User: Which part of the target does this binder cover? The target is a DUF1036 domain-containing protein from Bacillales, possibly one domain of a longer chain, and the binder is a 73-residue minibinder.
Target sequence: MPFKFRNETNLTVWLAAAFYDPTCSSKWRKQGWFRMAPGQIITLWPGPATYSDVYFFARDTNETRKWEGNEYNVVLPLGYMGFSNGLEYYFDRCWGDPNTEPNKIRRGLIGIRATADDFTYPIR
Starting binder sequence: DEEVVEAAEAILKTIENGDVNNISIHHIIIVSEYLEENPDELESDGELGALLREAVASLEPVWKELSTDEPPQ

Co-folded model of the target and the binder:
């Protein structure tokens, strides 16, 4: 009964997501960057998706195309100098924890509310 | 060489306009990779060195501001 994303574009998409996590003092976790080939489906979590609020930012490799919102702004780390690492950089931390990486950006998030227990959001 | 100049100039223009949420990931990548491959350029007396010093100086306070973020309530 998972929350999933599907890349319905012909682009490679890099996704960052924020979602509820009661183990965080802020109650929110952020994770990224998830690389999604065209047509790829990723599972954000395997449990029930219904009534979940998920926020995300996505972009293609060069940020020529992006999916961004205006509900919350989040700091998204890109990594360290020598920056091929930024495309593959993985982060998984509570929202509100320090962002110590030298390379980072701030972007607005799109909000999603899942409407089914097995939910897939189409990135178009 | 033209690619790094364009990236650095775009970063500077975006910051000058107060548009820090729109600093391009692609331009940051270009500048960062150039500086990794050319570590002495920031100390050079050429036009490119001056441009890159300006871009880095403009990014530093932005990145300091972004060391913390505010989660939703």
């Amino acid at each position: 009964m998972p929350f999933k994303f599907r890349n319905e574009t012909n682009l490679t998409v890099w996704l960052a997501a924020a979602f509820y996590d009661p183990t965080c003092s802020s109650k929110w976790r952020k994770q990224g960057w998830f690389r999604m080939a065209p047509g790829q489906i990723i599972t954000l979590w395997p449990g029930p998706a219904t009534y979940s609020d998920v926020y995300f930012f996505a972009r293609d490799t060069n940020e020529t195309r992006k999916w961004e919102g205006n509900e919350y702004n989040v700091v998204l780390p890109l990594g360290y100098m020598g920056f091929s690492n930024g495309l593959e950089y993985y982060f998984d931390r509570c929202w509100g924890d320090p962002n110590t990486e030298p390379n980072k950006i701030r972007r607005g998030l799109i909000g999603i509310r899942a409407t089914a227990d097995d939910f897939t959001y189409p990135i178009r | 060489d033209e690619e790094v100049v364009e990236a650095a100039e775009a970063i500077l223009k975006t910051i000058e306009n107060g548009d820090v949420n729109n600093i391009s990931i692609h331009h940051i990548i270009i500048v960062s990779e150039y500086l990794e491959e050319n570590p002495d350029e920031l100390e050079s007396d050429g036009e490119l060195g001056a441009l890159l010093r300006e871009a880095v100086a403009s990014l530093e306070p932005v990145w300091k501001e972004l060391s913390t973020d505010e989660p939703p309530q």

Reply: It covers a mixed surface of strands and loops. The target's strands offer greasy residues (Val75, Leu78, Ile105) among positive ones (Lys30, Arg59, Lys104, Arg106, Arg107). Loops add Met81 to Asn85 on one side and Trp95 to Asn99 on another. The binder lays its second and third helices here, plus the loop before helix 2 and its C-terminal tail. The structures are computed, and so is every effect on binding, which comes from a prediction model's scoring of the interface; nothing here is measured.

User: Trial 1 is D69A, in the loop after helix 3. Is this variant worse at binding the target than the working design?

Reply: Yes, it is predicted to be worse, so Asp69 stays. In the working design, Asp69 forms a salt bridge with the target's Lys30 and hydrogen-bonds to Trp95 and to the backbone of Val75 and Gly96. Ala69 only touches Gly96. The binder's Glu70 picks up Lys30, but Pro71 loses its contacts with Ser26, Trp95 and Gly96. The likely reason is that alanine has neither the charge nor the polar group this spot uses.

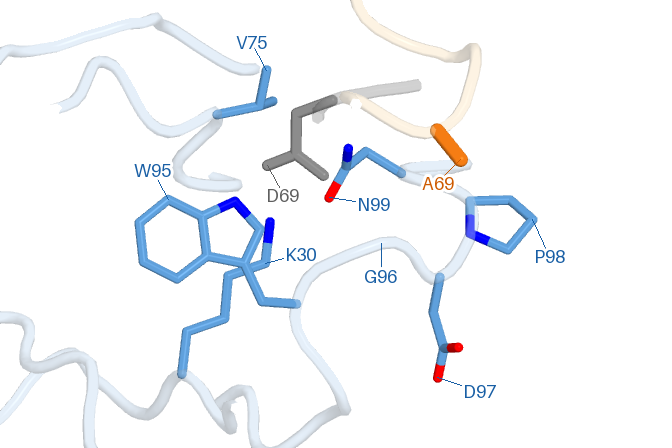
D69A, with the old side chain in gray, the new one in orange and target residues, including Lys30, Val75 and Trp95, in blue. Here and below, any dashes link polar atoms that lie close in one sampled model; only those that persist from model to model count as bonds in the text.

User: Trial 2 joins N21Q, in the loop before helix 2, with P71L in the tail. In which direction does the pair push binding?

Reply: Sharply downward, by prediction, and neither swap is kept. Asn21 hydrogen-bonds to the target's Arg106 and, through its backbone, to Arg107; Pro71 nestles among Ser26, Trp95 and Gly96. With both changed, the model no longer places the binder with confidence, so there are no new contacts to interpret. Nor can the loss be assigned to one swap.

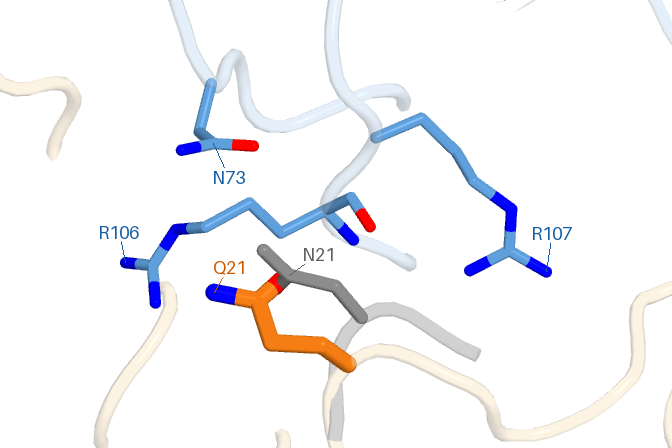
N21Q, shown with target residues Asn73, Arg106 and Arg107.

User: Trial 3 pairs S32E on helix 2 with L66I on helix 3. Does it compromise binding relative to the working design?

Reply: Yes, the pair is predicted to compromise it, and the working design is unchanged. Ser32 touches the target's Phe83, while Glu32 shifts to Met81. Leu66 lies across Val75, Lys104, Ile105 and Arg106; Ile66 loses Val75 and its backbone hydrogen bond to Asn99. Asp69 also loses its hydrogen bond to Trp95. Isoleucine's different shape may fill this patch less well, but the two swaps are not separated.

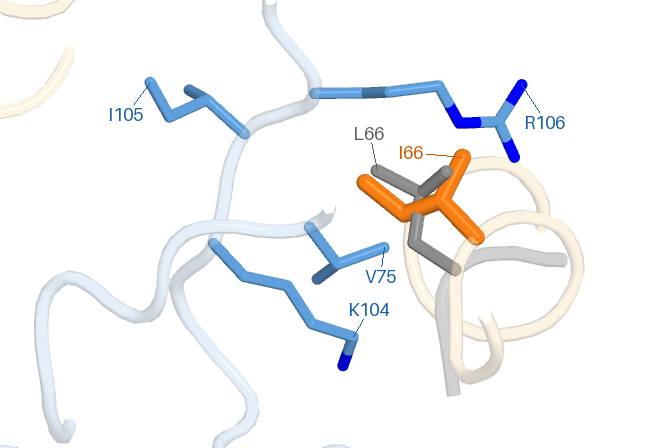
L66I, shown with target residues Val75, Lys104, Ile105 and Arg106.

User: Trial 4 is E70P, in the C-terminal loop. In what direction, if any, would it move binding to the target?

Reply: No clear direction; predicted binding stays about where it was, and Glu70 remains. Glu70 has only a faint contact with the target's Trp95. Pro70 makes a backbone hydrogen bond to that residue, and Asp69 gains one too, while Pro71 gives up Gly96. Small gains and losses may simply offset each other.

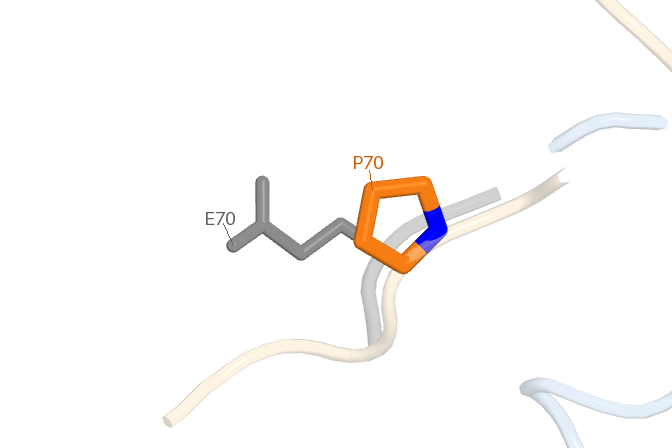
E70P, with no target residue close enough to be drawn.

User: Trial 5 keeps the charge at that position but shortens the side chain: E70D. Is it worse at binding than the working design?

Reply: No, it is predicted to be equivalent, and it is not carried forward. Asp70 grazes Asn73 and Trp95, much as Glu70 grazes Trp95. A side chain with so little contact probably has little to lose.

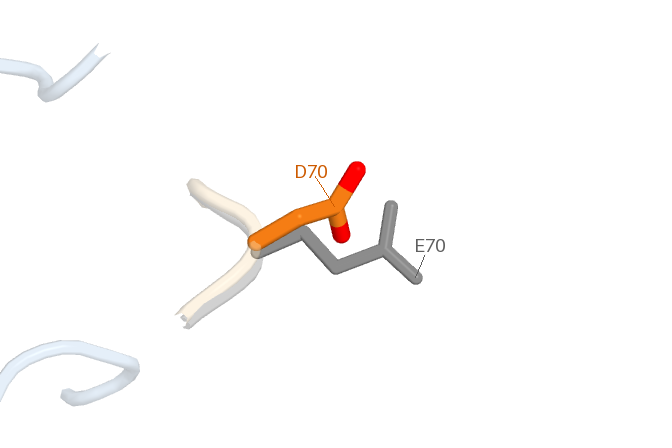
E70D, again with no target residue close enough to be drawn.

User: Trial 6 returns to the loop before helix 2 with V20P and N21Q together. In which direction do they push binding?

Reply: Downward, in the model's estimate, so both original residues stay. Gln21 keeps the backbone hydrogen bond to the target's Arg107 but loses the side-chain bond to Arg106 and the contact around it. Pro20 gives up Val20's slight touch on Arg106. Weaker engagement of Arg106 plausibly contributes, though the pair doesn't show which swap matters more.

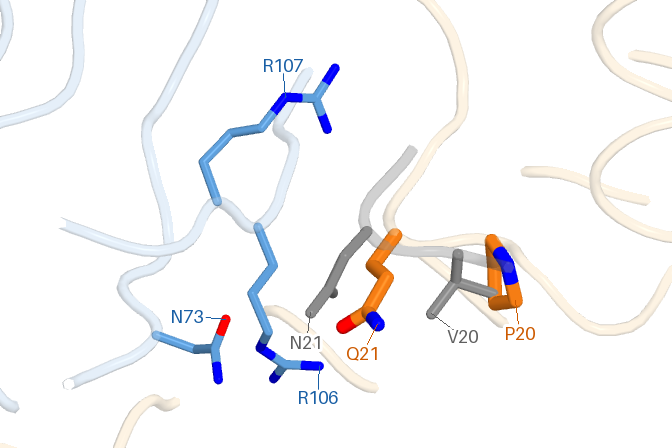
V20P and N21Q, shown with target residues Asn73, Arg106 and Arg107.

User: Trial 7 combines N21D with I29Q on helix 2. Does it compromise binding?

Reply: No, it is predicted to match the working design, which stays as it is. Asp21 still rests on the target's Arg106, now with a salt bridge, and keeps the backbone bond to Arg107. Gln29 trades Ile29's contact with Leu87 for faint touches on Arg59, Thr61, Asn85 and Gly86. A negative charge suits an arginine, but any benefit could be hidden by the other swap.

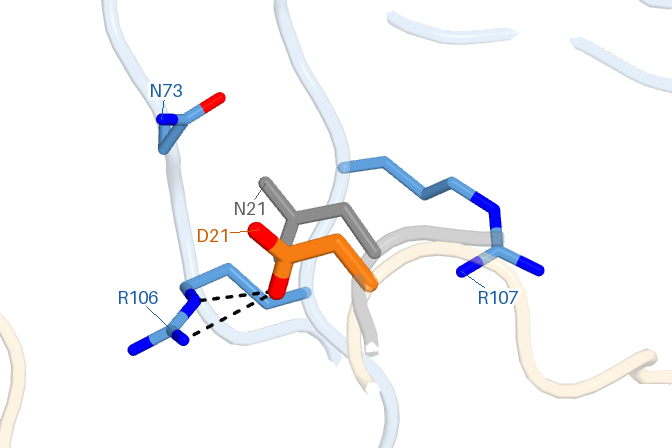
N21D, shown with target residues Asn73, Arg106 and Arg107.

User: Trial 8 is I25H, at the start of helix 2, with P71T in the tail. In what direction, if any, would they move binding?

Reply: Strongly downward, as predicted, and both are dropped. Ile25 sits against the target's Arg59, Glu63, Leu78 and Ile105, with a backbone hydrogen bond to Glu63. The changed binder has no confidently modelled position, so its contacts can't be read. Histidine is more polar than isoleucine and may suit Leu78 and Ile105 poorly, but P71T could share the blame.

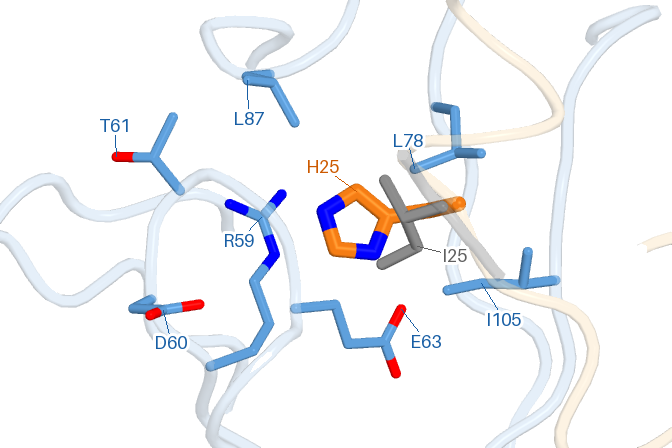
I25H, shown with target residues including Arg59, Glu63, Leu78 and Ile105.

User: Trial 9 tries N21Y with I25M. Is this variant worse at binding the target than the working design?

Reply: Yes, it is predicted to be far worse, and the working design stands. Once more the model finds no reliable placement, so what Tyr21 and Met25 would touch is unknown. The swaps alter two anchors at once, Asn21 at Arg106 and Ile25 over Leu78 and Ile105, and the result can't be divided between them.

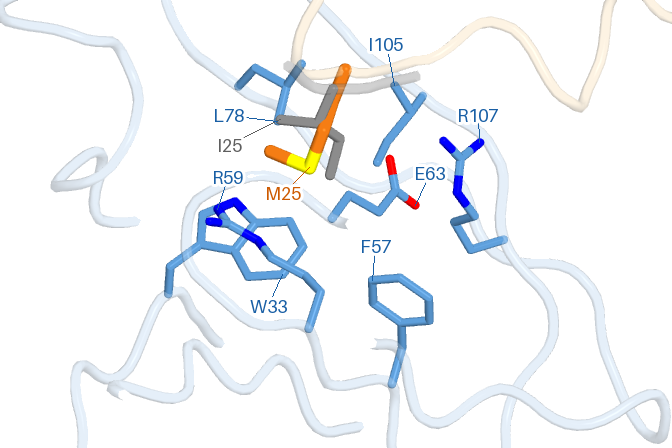
I25M, shown with target residues including Trp33, Arg59, Leu78 and Ile105.

User: Trial 10 changes two neighbours on helix 2, S32T and E33M. In which direction do they push binding?

Reply: Nowhere much; the prediction is about level, and neither is adopted. Thr32 touches the target's Met81 where Ser32 touches Phe83. Met33 settles on Asn85, where Glu33 only brushes Phe83 and Ser84. This edge seems to accept modest changes, at least in this combination.

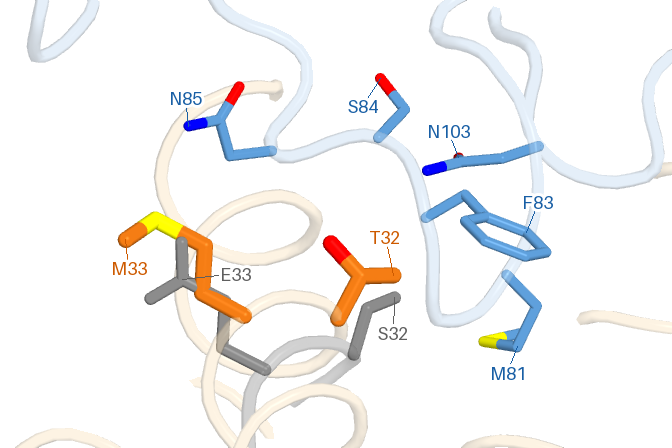
S32T and E33M, shown with target residues including Met81, Phe83, Ser84 and Asn85.

User: Trial 11 puts methionine at two helix 2 positions, I25M and I28M. Does that compromise binding?

Reply: Yes, severely, according to the prediction, and both isoleucines stay. Yet Met25 keeps all of Ile25's contacts and adds the target's Trp33. Met28 exchanges Leu78 for Ile105, and over on helix 3, Trp63 loses Asn103 and its hydrogen bond to the backbone of Lys104. Those losses fit the direction, but the contacts don't fully explain so large a drop.

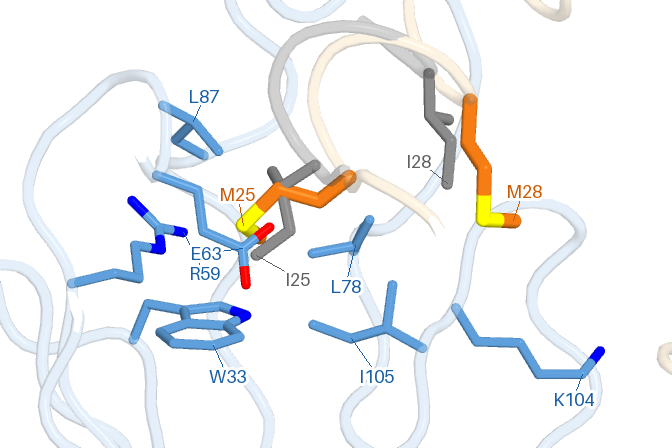
I25M and I28M, shown with target residues including Trp33, Leu78, Lys104 and Ile105.

User: Trial 12 joins I29S on helix 2 with D69E in the loop after helix 3. In what direction, if any, would they move binding?

Reply: Upward, by prediction, so both swaps enter the working design. Ser29 leaves the target's Leu87 for Phe83, Ser84 and Asn85, and hydrogen-bonds to the backbone of Asn85. Glu69 keeps the salt bridge with Lys30 and the bonds to Trp95 and the backbone of Val75; it loses Gly96 but gains Asn99. Glutamate's extra length may help it reach Asn99, though the gain belongs to the pair.

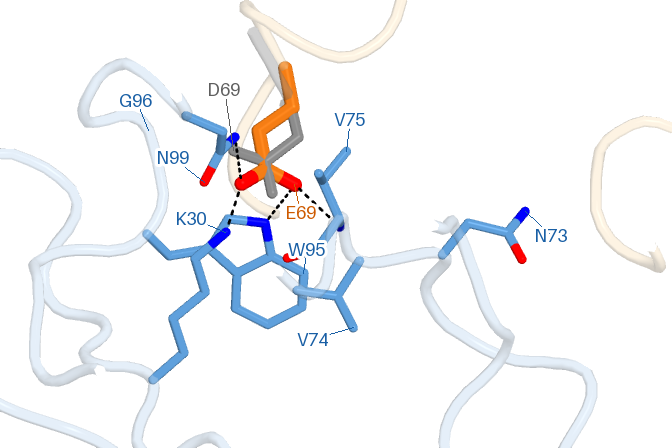
D69E, shown with target residues including Lys30, Val75, Trp95 and Asn99.

User: Trial 13 tests E36A on helix 2 with W63F on helix 3. Is the result worse at binding than the working design?

Reply: No, it is predicted to be better, and both swaps are carried forward. Ala36 only skims the target's Met81 and Gly82, where Glu36 rested on Gly82. Phe63 still covers Pro102, Asn103 and Lys104; Trp63's side-chain hydrogen bond to the Lys104 backbone gives way to one from Phe63's own backbone. Phenylalanine keeps an aromatic face here, but the separate contributions are unknown.

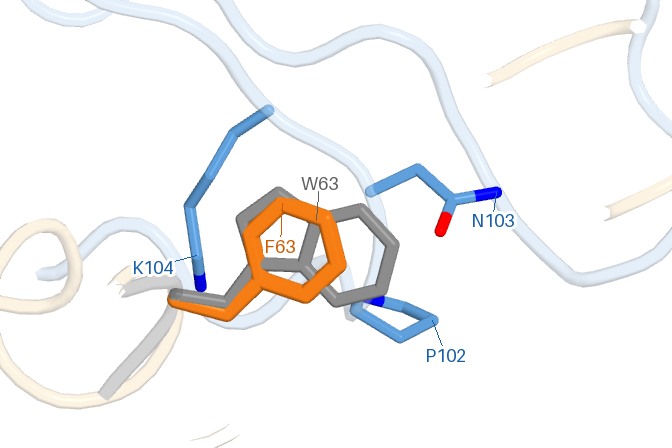
W63F, shown with target residues Pro102, Asn103 and Lys104.

User: Trial 14 changes that same position alone: F63I. In which direction does it push binding?

Reply: Steeply downward, in the prediction, so Phe63 stays. Ile63 touches only the target's Lys104, losing Pro102, Asn103 and the backbone hydrogen bond. As a single swap, this is clearer evidence: the site appears to need an aromatic ring rather than just any greasy side chain.

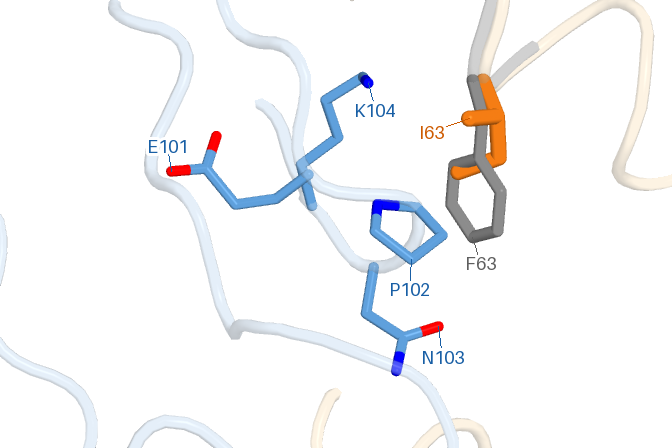
F63I, shown with target residues Glu101, Pro102, Asn103 and Lys104.

User: Trial 15 is N22W, in the loop before helix 2. Does it compromise binding relative to the working design?

Reply: Yes, it is predicted to do so badly, and Asn22 is retained. Both Asn22 and Trp22 only skim the target's Lys66, Glu68 and Arg107. The one listed loss is elsewhere, between the binder's Glu33 and Gly82. The contacts don't account for a drop this large.

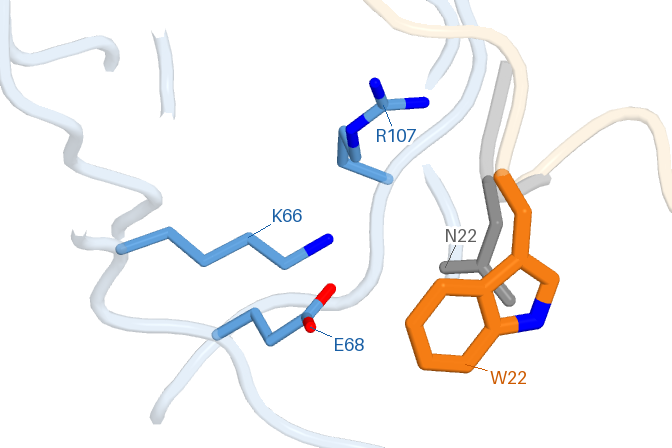
N22W, shown with target residues Lys66, Glu68 and Arg107.

User: Trial 16 is L66F, on helix 3. In what direction, if any, would it move binding to the target?

Reply: Upward, the model predicts, and Phe66 joins the working design. It covers the same target residues as Leu66, namely Val75, Lys104, Ile105 and Arg106, and keeps the backbone bond to Asn99. Glu65 gains a salt bridge with Arg106, while Phe63 and Ser67 lose hydrogen bonds to Lys104. The larger aromatic side chain may simply cover this patch more fully.

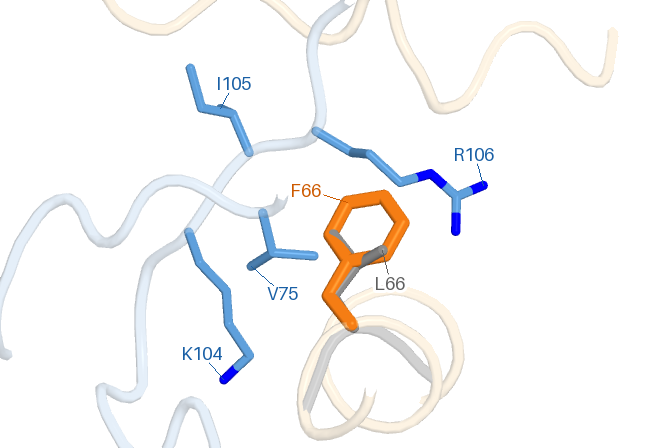
L66F, shown with target residues Val75, Lys104, Ile105 and Arg106.

User: Trial 17 is S29E, on helix 2. Is it worse at binding the target than the working design?

Reply: Yes, it is predicted to be worse, so Ser29 stays. Glu29 keeps the target's Asn85 but loses Phe83. Nearby, Ser32 loses its hydrogen bond to the Gly82 backbone, and Glu33 loses Ser84. A bulkier, charged side chain seems to fit poorly beside Phe83.

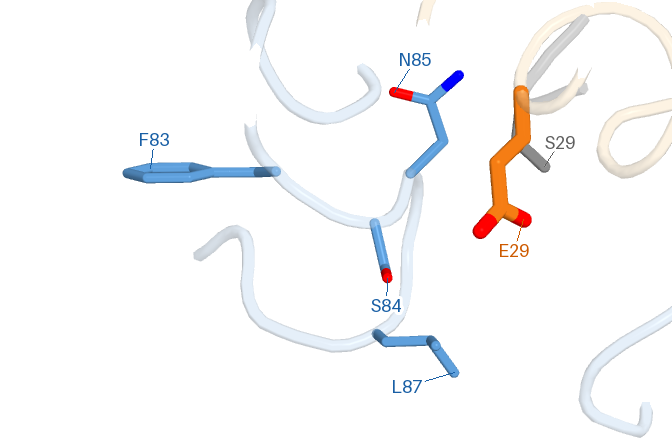
S29E, shown with target residues Phe83, Ser84, Asn85 and Leu87.

User: Which design ends up best overall?

Reply: The one reached with L66F, carrying I29S, E36A, W63F, L66F and D69E. It is predicted to bind far better than the start, with a confidently modelled interface, but whether it really binds is unknown.
Final binder sequence: DEEVVEAAEAILKTIENGDVNNISIHHISIVSEYLAENPDELESDGELGALLREAVASLEPVFKEFSTEEPPQ

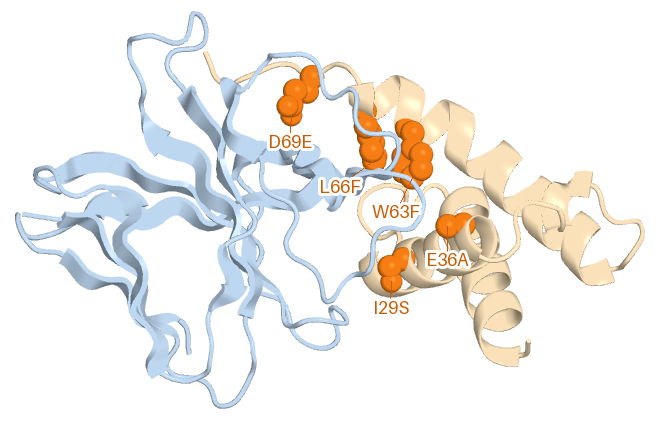
The whole final complex, with the target in pale blue, the binder in pale orange and the side chains that differ from the start as orange spheres.

User: So what does this target want from a binder?

Reply: The predictions favor aromatic side chains on helix 3. Position 63 covers Pro102, Asn103 and Lys104 with Trp or Phe, and isoleucine fails there. Position 66 does better with Phe than Leu over Val75 and Ile105. Position 69 wants an acid for Lys30 and Trp95: alanine is worse, and glutamate arrives in a winning pair.

On helix 2, keep Ile25 over Leu78 and Ile105; every change there falls in a heavily losing pair, so the case is strong but not isolated. A small serine at 29 suits the Phe83 to Asn85 loop better than glutamate. In the loop before helix 2, Asn21 serves Arg106 and Arg107, and aspartate is tolerated in a pair; glutamine and tyrosine appear only in losing pairs. Avoid tryptophan at 22. Pro71 is best left alone, with the same doubt about pairs, while position 70 tolerates change and offers little to gain.